Editing a nanobody against a bacterial GTP cyclohydrolase

The nanobody in this tutorial covered a patch of its target where a helix lies beside the strands of a sheet. The patch mixed greasy side chains with acidic ones, so a binder had to offer it both hydrophobic surface and well-placed polar or positive groups. The target was a GTP cyclohydrolase from Undibacterium, possibly only one domain of it. Everything here, structures and outcomes alike, was computed; nothing was measured in a laboratory.

Target sequence: MHYFLILVNYIRPLSEVDSHLQAHRDFLKTHYDAGHFLMSGARHPRDGGVILAQAPDVDTVAQWMKHDPFSVASVAEYQIIQWQASMSAAGWPLPEQAV
Starting nanobody: QVQLVESGGSLVQPGGSLRLSCAASGRTSGIQIMGWFRQAPGKEREFVAAIYSHGGRTNYADSAKGRFTLSRDNTKNTVYLQMNSLKPDDTAVYYCAASRIYSLRIRPEYMDYWGQGTQVTVSS

Residues are numbered sequentially along each chain, not by an antibody scheme. On the target, Val58, Asp59 and Ala62 sat on the helix, and Glu77, Tyr78, Gln79 and Ile80 on a strand. The nanobody reached them with two loops. From CDR2, His54 and Arg57 approached Asp59. From CDR3, Ile101, Tyr102 and Leu104 covered mostly hydrophobic ground, while Arg105, Arg107 and Tyr110 gathered around Glu77. Each mutant below carried one edit to the working design, meaning the best design so far, and was compared with it.

1. The first edit was Tyr102Met, in CDR3. Tyr102 lay against target Val58, Ala62 and Ile80, hydrogen-bonded to Asp59, and paired backbone to backbone with Ile80. The edit was strongly disfavored by the calculation, so the starting design remained the working design. The model found no dependable placement for Met102. A likely reason is the loss of the aromatic ring: methionine is hydrophobic, but flexible and without a flat face.

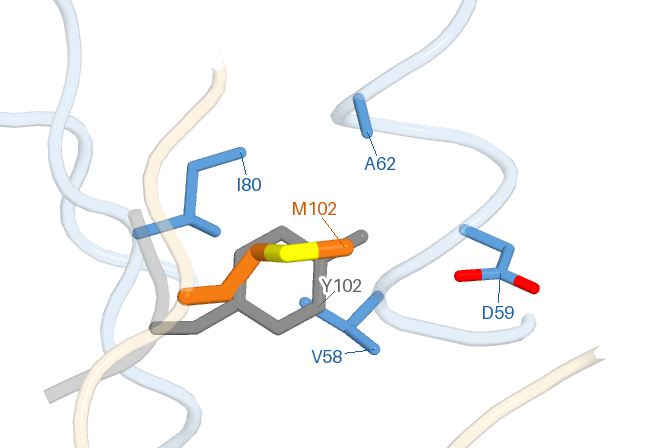
Close-up of Tyr102Met near target Val58, Asp59, Ala62 and Ile80, with the old side chain gray, the new one orange and the target's residues blue. The close-ups each come from a single predicted structure, whose polar contacts are dashed; the discussion ignores those that don't recur across predictions.

2. The next mutant carried Tyr110His, near the end of CDR3. Tyr110 hydrogen-bonded to target Glu77 and rested against Gln79. Predicted affinity fell, and the edit was not kept. His110 had no placement the model could trust, so its contacts cannot be compared directly. Histidine's smaller ring may have covered this spot less well than tyrosine's.

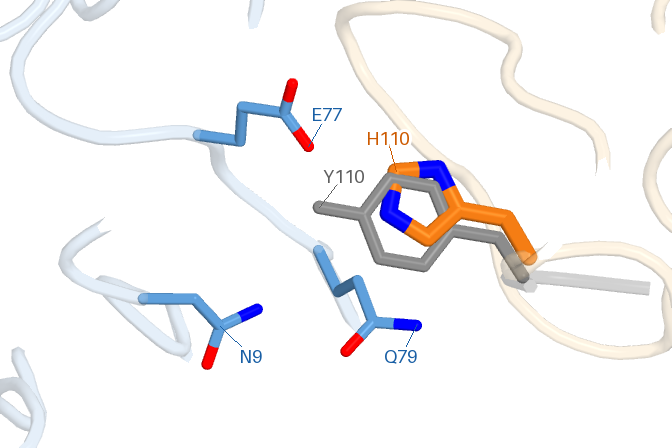
Close-up of Tyr110His with target Asn9, Glu77 and Gln79.

3. Leu104Ile exchanged one hydrophobic side chain for another of the same size. Leu104 sat in the middle of the CDR3 contact, against target Ala62, Tyr78 and Ile80, with a backbone-to-backbone hydrogen bond to Tyr78. The mutant came out ahead in the prediction, and Ile104 was carried forward. It kept the same neighbors and the same backbone bond, so the contacts do not explain the gain. Isoleucine branches closer to the backbone, and that shape may have suited the site better.

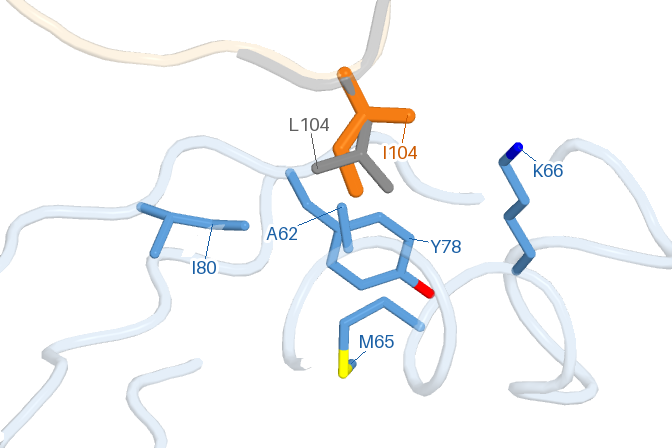
Close-up of Leu104Ile with target Ala62, Met65, Lys66, Tyr78 and Ile80.

4. Arg57Asn was an edit in CDR2. The starting model had shown a salt bridge from Arg57 to target Asp59, but in the working design Arg57 only grazed that residue. Predicted affinity stayed about level, and Arg57 was retained. Asn57 made the same glancing contact, while binder Ile104 also came to touch target Met65. The edit removed a positive charge, but one that was barely engaged, which may be why little changed.

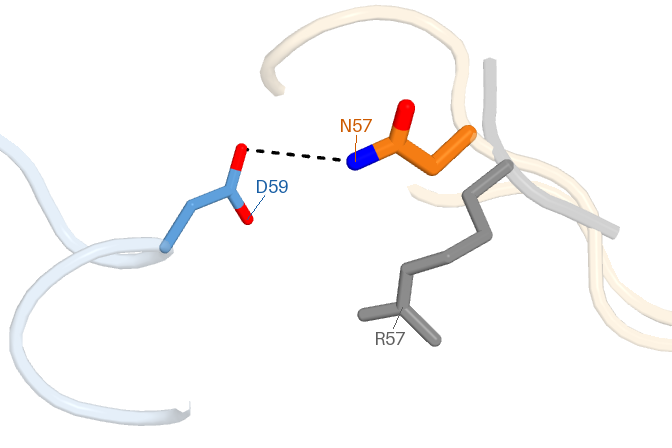
Close-up of Arg57Asn beside target Asp59.

5. Ile104Ala returned to the center of CDR3. Ile104 lay against target Ala62, Tyr78 and Ile80 and held the backbone bond to Tyr78. The edit is expected to reduce affinity greatly, and Ile104 stayed. The model could not place Ala104 with confidence. Alanine's single methyl group probably filled too little of the space that isoleucine had occupied.

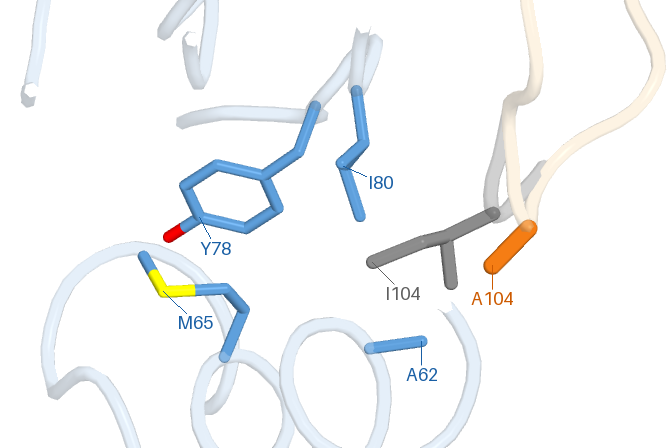
Close-up of Ile104Ala with target Ala62, Met65, Tyr78 and Ile80.

6. Gly55Asn added a side chain to CDR2, next to His54. Gly55 had no lasting contact with the target. The calculation favored this mutant, and Asn55 joined Ile104 in the working design. Asn55 hydrogen-bonded to target Asp59, while Tyr102 gave up its own hydrogen bond to that residue. Asparagine's polar amide is a plausible partner for the aspartate, although the model showed one bond exchanged for another rather than a simple addition.

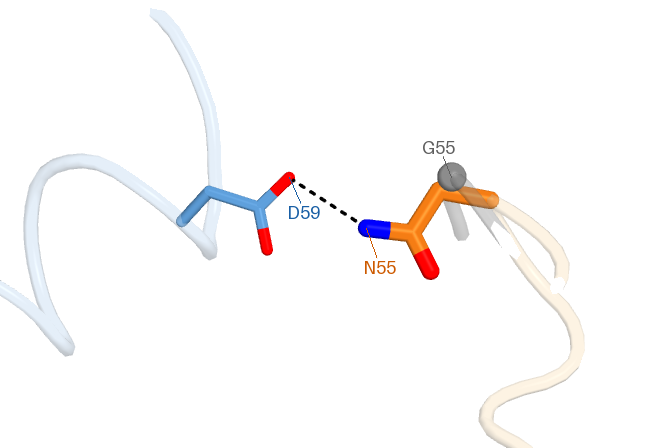
Close-up of Gly55Asn beside target Asp59.

7. Tyr102Asn tested a small polar side chain at position 102. In the working design Tyr102 touched target Val58, Ala62 and Ile80 and kept its backbone pairing with Ile80, but no longer bonded to Asp59. The mutant fell far behind in the prediction, and Tyr102 was kept. Asn102 had no reliable modelled position. Its short, polar side chain was probably a poor substitute for an aromatic ring among hydrophobic neighbors.

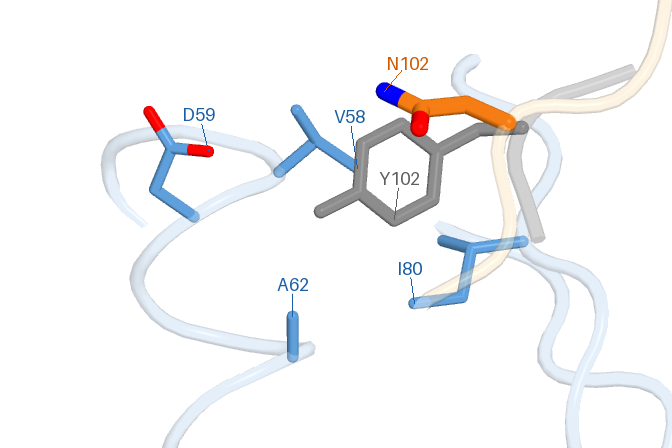
Close-up of Tyr102Asn, laid onto the earlier design's pose, with target Val58, Asp59, Ala62 and Ile80.

8. Arg107His altered a charged contact in CDR3. Arg107 lay along target Glu77 and formed a salt bridge with it. A large drop in affinity is predicted for this edit, which was dropped. The placement of His107 was too uncertain to interpret. Histidine is shorter than arginine and often uncharged near neutral pH, so it was probably a weaker partner for the glutamate.

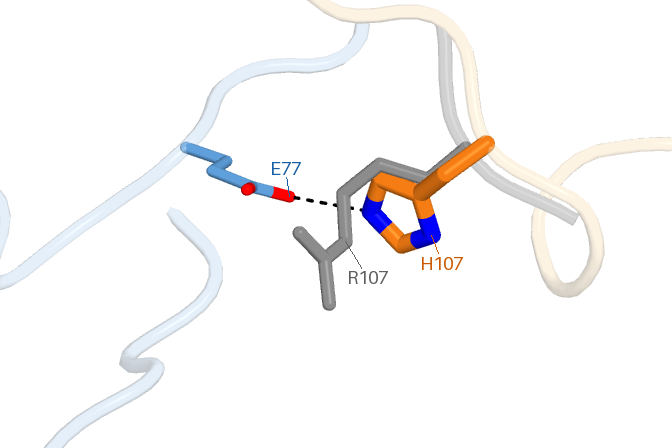
Close-up of Arg107His beside target Glu77.

9. Tyr102Phe took away only the tyrosine's hydroxyl group. Tyr102 was touching target Val58, Ala62 and Ile80, with its backbone paired to Ile80. The calculation separated the two designs hardly at all, and Tyr102 stayed. Phe102 reproduced every one of those contacts. Since the hydroxyl had no modelled hydrogen bond to the target in the working design, its removal would be expected to cost little.

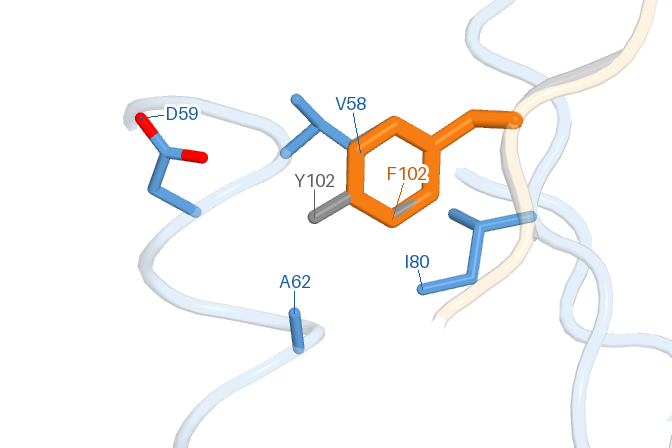
Close-up of Tyr102Phe with target Val58, Asp59, Ala62 and Ile80.

10. Glu109Arg reversed a charge in CDR3. Glu109 made no lasting contact with the target. This mutant is expected to enhance affinity, and Arg109 was carried forward with Ile104 and Asn55. The new side chain came only lightly against target Asn9, Tyr10 and Ile11, too little to account for the gain. Replacing a negative charge near an acidic patch may have helped, but that is only a possibility.

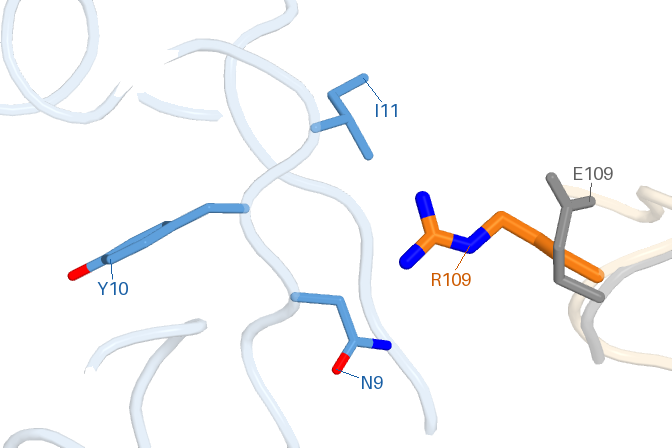
Close-up of Glu109Arg with target Asn9, Tyr10 and Ile11.

11. Gly56Asp placed an acidic side chain in CDR2, where Gly56 had no steady contact with the target. Predicted affinity was essentially unchanged, and Gly56 was retained. Asp56 did not settle against the target either. With neither residue engaged, there was little reason to expect a marked effect.

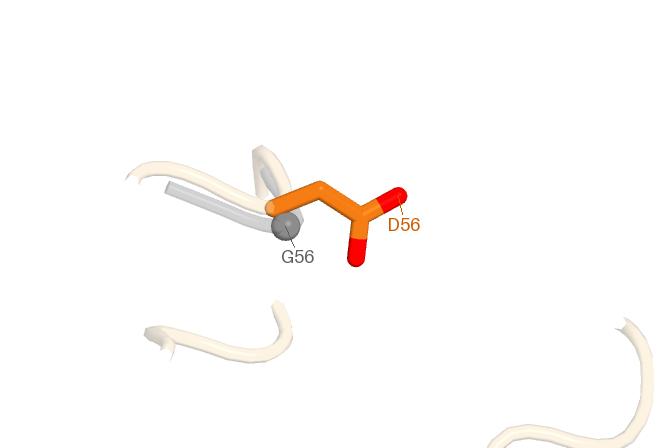
Close-up of Gly56Asp, with no target residue close enough to be drawn.

12. Tyr102Lys put a long, positively charged chain at position 102. Tyr102 still covered target Val58, Ala62 and Ile80 and kept the backbone bond to Ile80. The edit was heavily disfavored by the calculation, and the working design stood. No trustworthy position emerged for Lys102. Burying a charge against hydrophobic residues is usually costly, and lysine has no ring to replace the one removed.

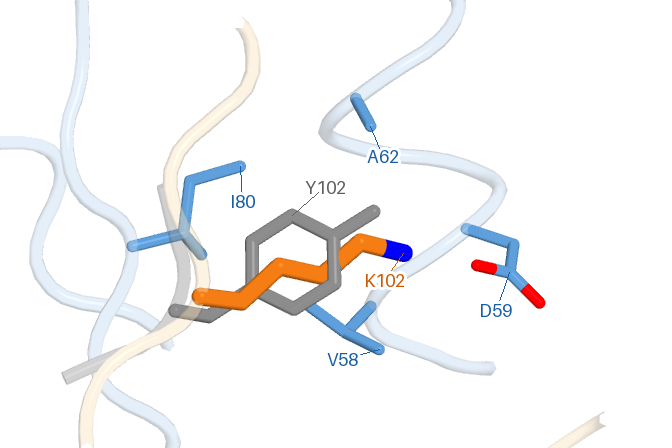
Close-up of Tyr102Lys with target Val58, Asp59, Ala62 and Ile80.

13. Tyr102Phe was tried again, now with Arg109 present. Tyr102 had the same partners as before: target Val58, Ala62 and Ile80, plus the backbone pairing. Once more the prediction showed no real difference, and Tyr102 remained. Phe102 kept all of those contacts, consistent with the ring mattering more than the hydroxyl.

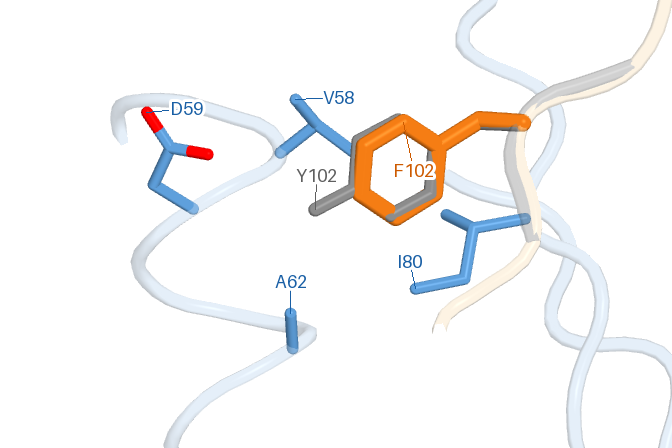
Close-up of Tyr102Phe in the design carrying Arg109, with target Val58, Asp59, Ala62 and Ile80.

14. Ile104Ala was also repeated in the newer design. Ile104 now touched target Met65 as well as Ala62, Tyr78 and Ile80, and held its backbone bond to Tyr78. The mutant came out behind in the prediction, and Ile104 stayed. Ala104 merely brushed Tyr78, though binder Ile101 gained contact with target Ile81. The smaller side chain probably gave up hydrophobic cover that this shift did not restore.

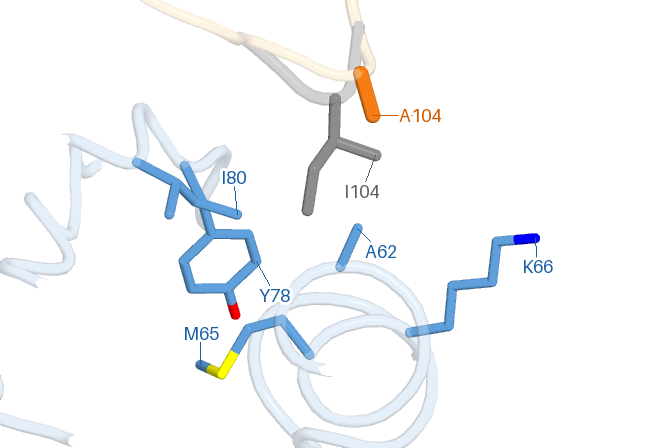
Close-up of Ile104Ala in the design carrying Arg109, with target Ala62, Met65, Lys66, Tyr78 and Ile80.

15. Ile101Gln was an edit at the start of the CDR3 contact, where Ile101 rested against target Gln79. Predicted affinity declined, and Ile101 was kept. Gln101 lay against target Ile81 instead. A polar amide beside a hydrophobic isoleucine is a poor match, which may explain the decline.

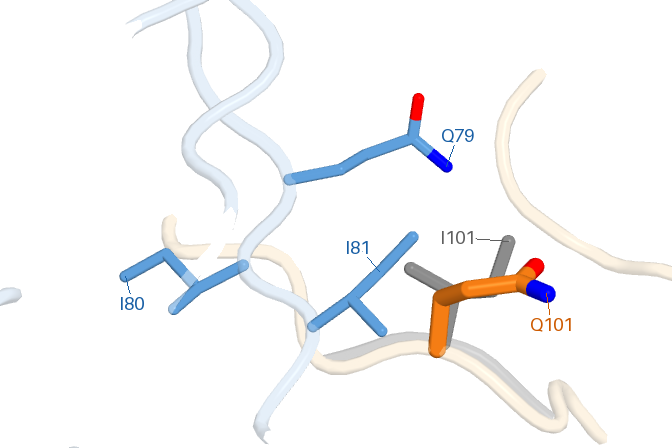
Close-up of Ile101Gln with target Gln79, Ile80 and Ile81.

16. Ile104Asn brought a polar side chain to position 104, where Ile104 covered target Ala62, Met65, Tyr78 and Ile80 and bonded through its backbone to Tyr78. The calculation placed this mutant far behind, and the edit was rejected. Asn104 kept the backbone bond, and its side chain added a hydrogen bond to the backbone of Tyr78, but it no longer touched Ala62, Met65 or Ile80. Elsewhere, Ile101 reached Ile81, Arg109 formed a salt bridge with Glu77, and Tyr110 hydrogen-bonded to Asn9. The new polar contacts apparently did not make up for the lost hydrophobic ones.

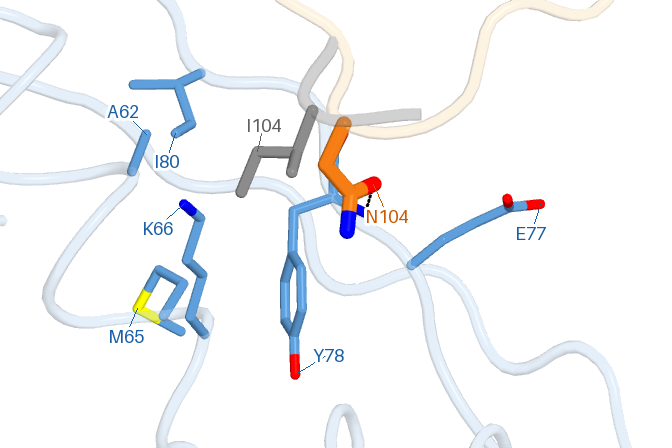
Close-up of Ile104Asn with target Ala62, Met65, Lys66, Glu77, Tyr78 and Ile80.

The overall best was therefore the working design carrying Leu104Ile + Gly55Asn + Glu109Arg, with a predicted affinity far above that of the start. In its final model neither Asn55 nor Arg109 showed a steady contact with the target, so how those two edits helped remains unclear.

Final nanobody: QVQLVESGGSLVQPGGSLRLSCAASGRTSGIQIMGWFRQAPGKEREFVAAIYSHNGRTNYADSAKGRFTLSRDNTKNTVYLQMNSLKPDDTAVYYCAASRIYSIRIRPRYMDYWGQGTQVTVSS

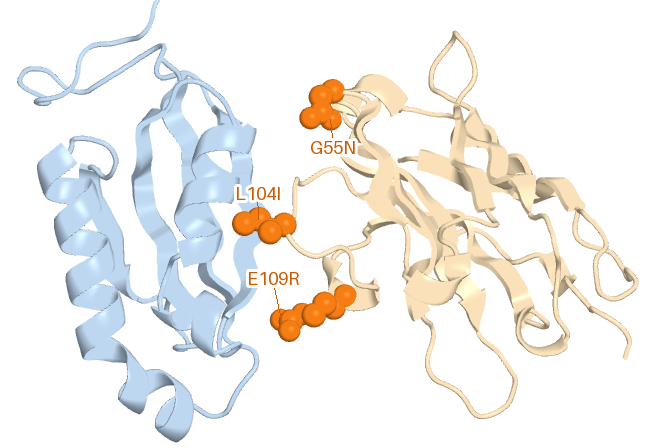
The whole final complex, with the target pale blue, the binder pale orange and the side chains that differ from the start shown as orange spheres.

What this target wants from a binder, as far as the predictions go, is a hydrophobic center with positive charge beside it. At position 102 they favor an aromatic ring against Val58, Ala62 and Ile80: tyrosine and phenylalanine were equivalent, while methionine, asparagine and lysine were all much worse. Position 104 calls for a branched hydrophobic side chain, with isoleucine preferred to leucine; alanine and asparagine both lost ground. Position 101 favors isoleucine over glutamine.

Around Glu77, the predictions favor arginine at 107 and tyrosine at 110, with histidine a poor replacement for either. Asparagine at 55 and arginine at 109 were each favored when introduced, but their contacts give only a weak explanation. Positions 56 and 57 tolerated the single edit tried at each. The main things to avoid are shrinking the side chain at 104, placing polar or charged groups in the hydrophobic center, and giving up the arginine that faces Glu77.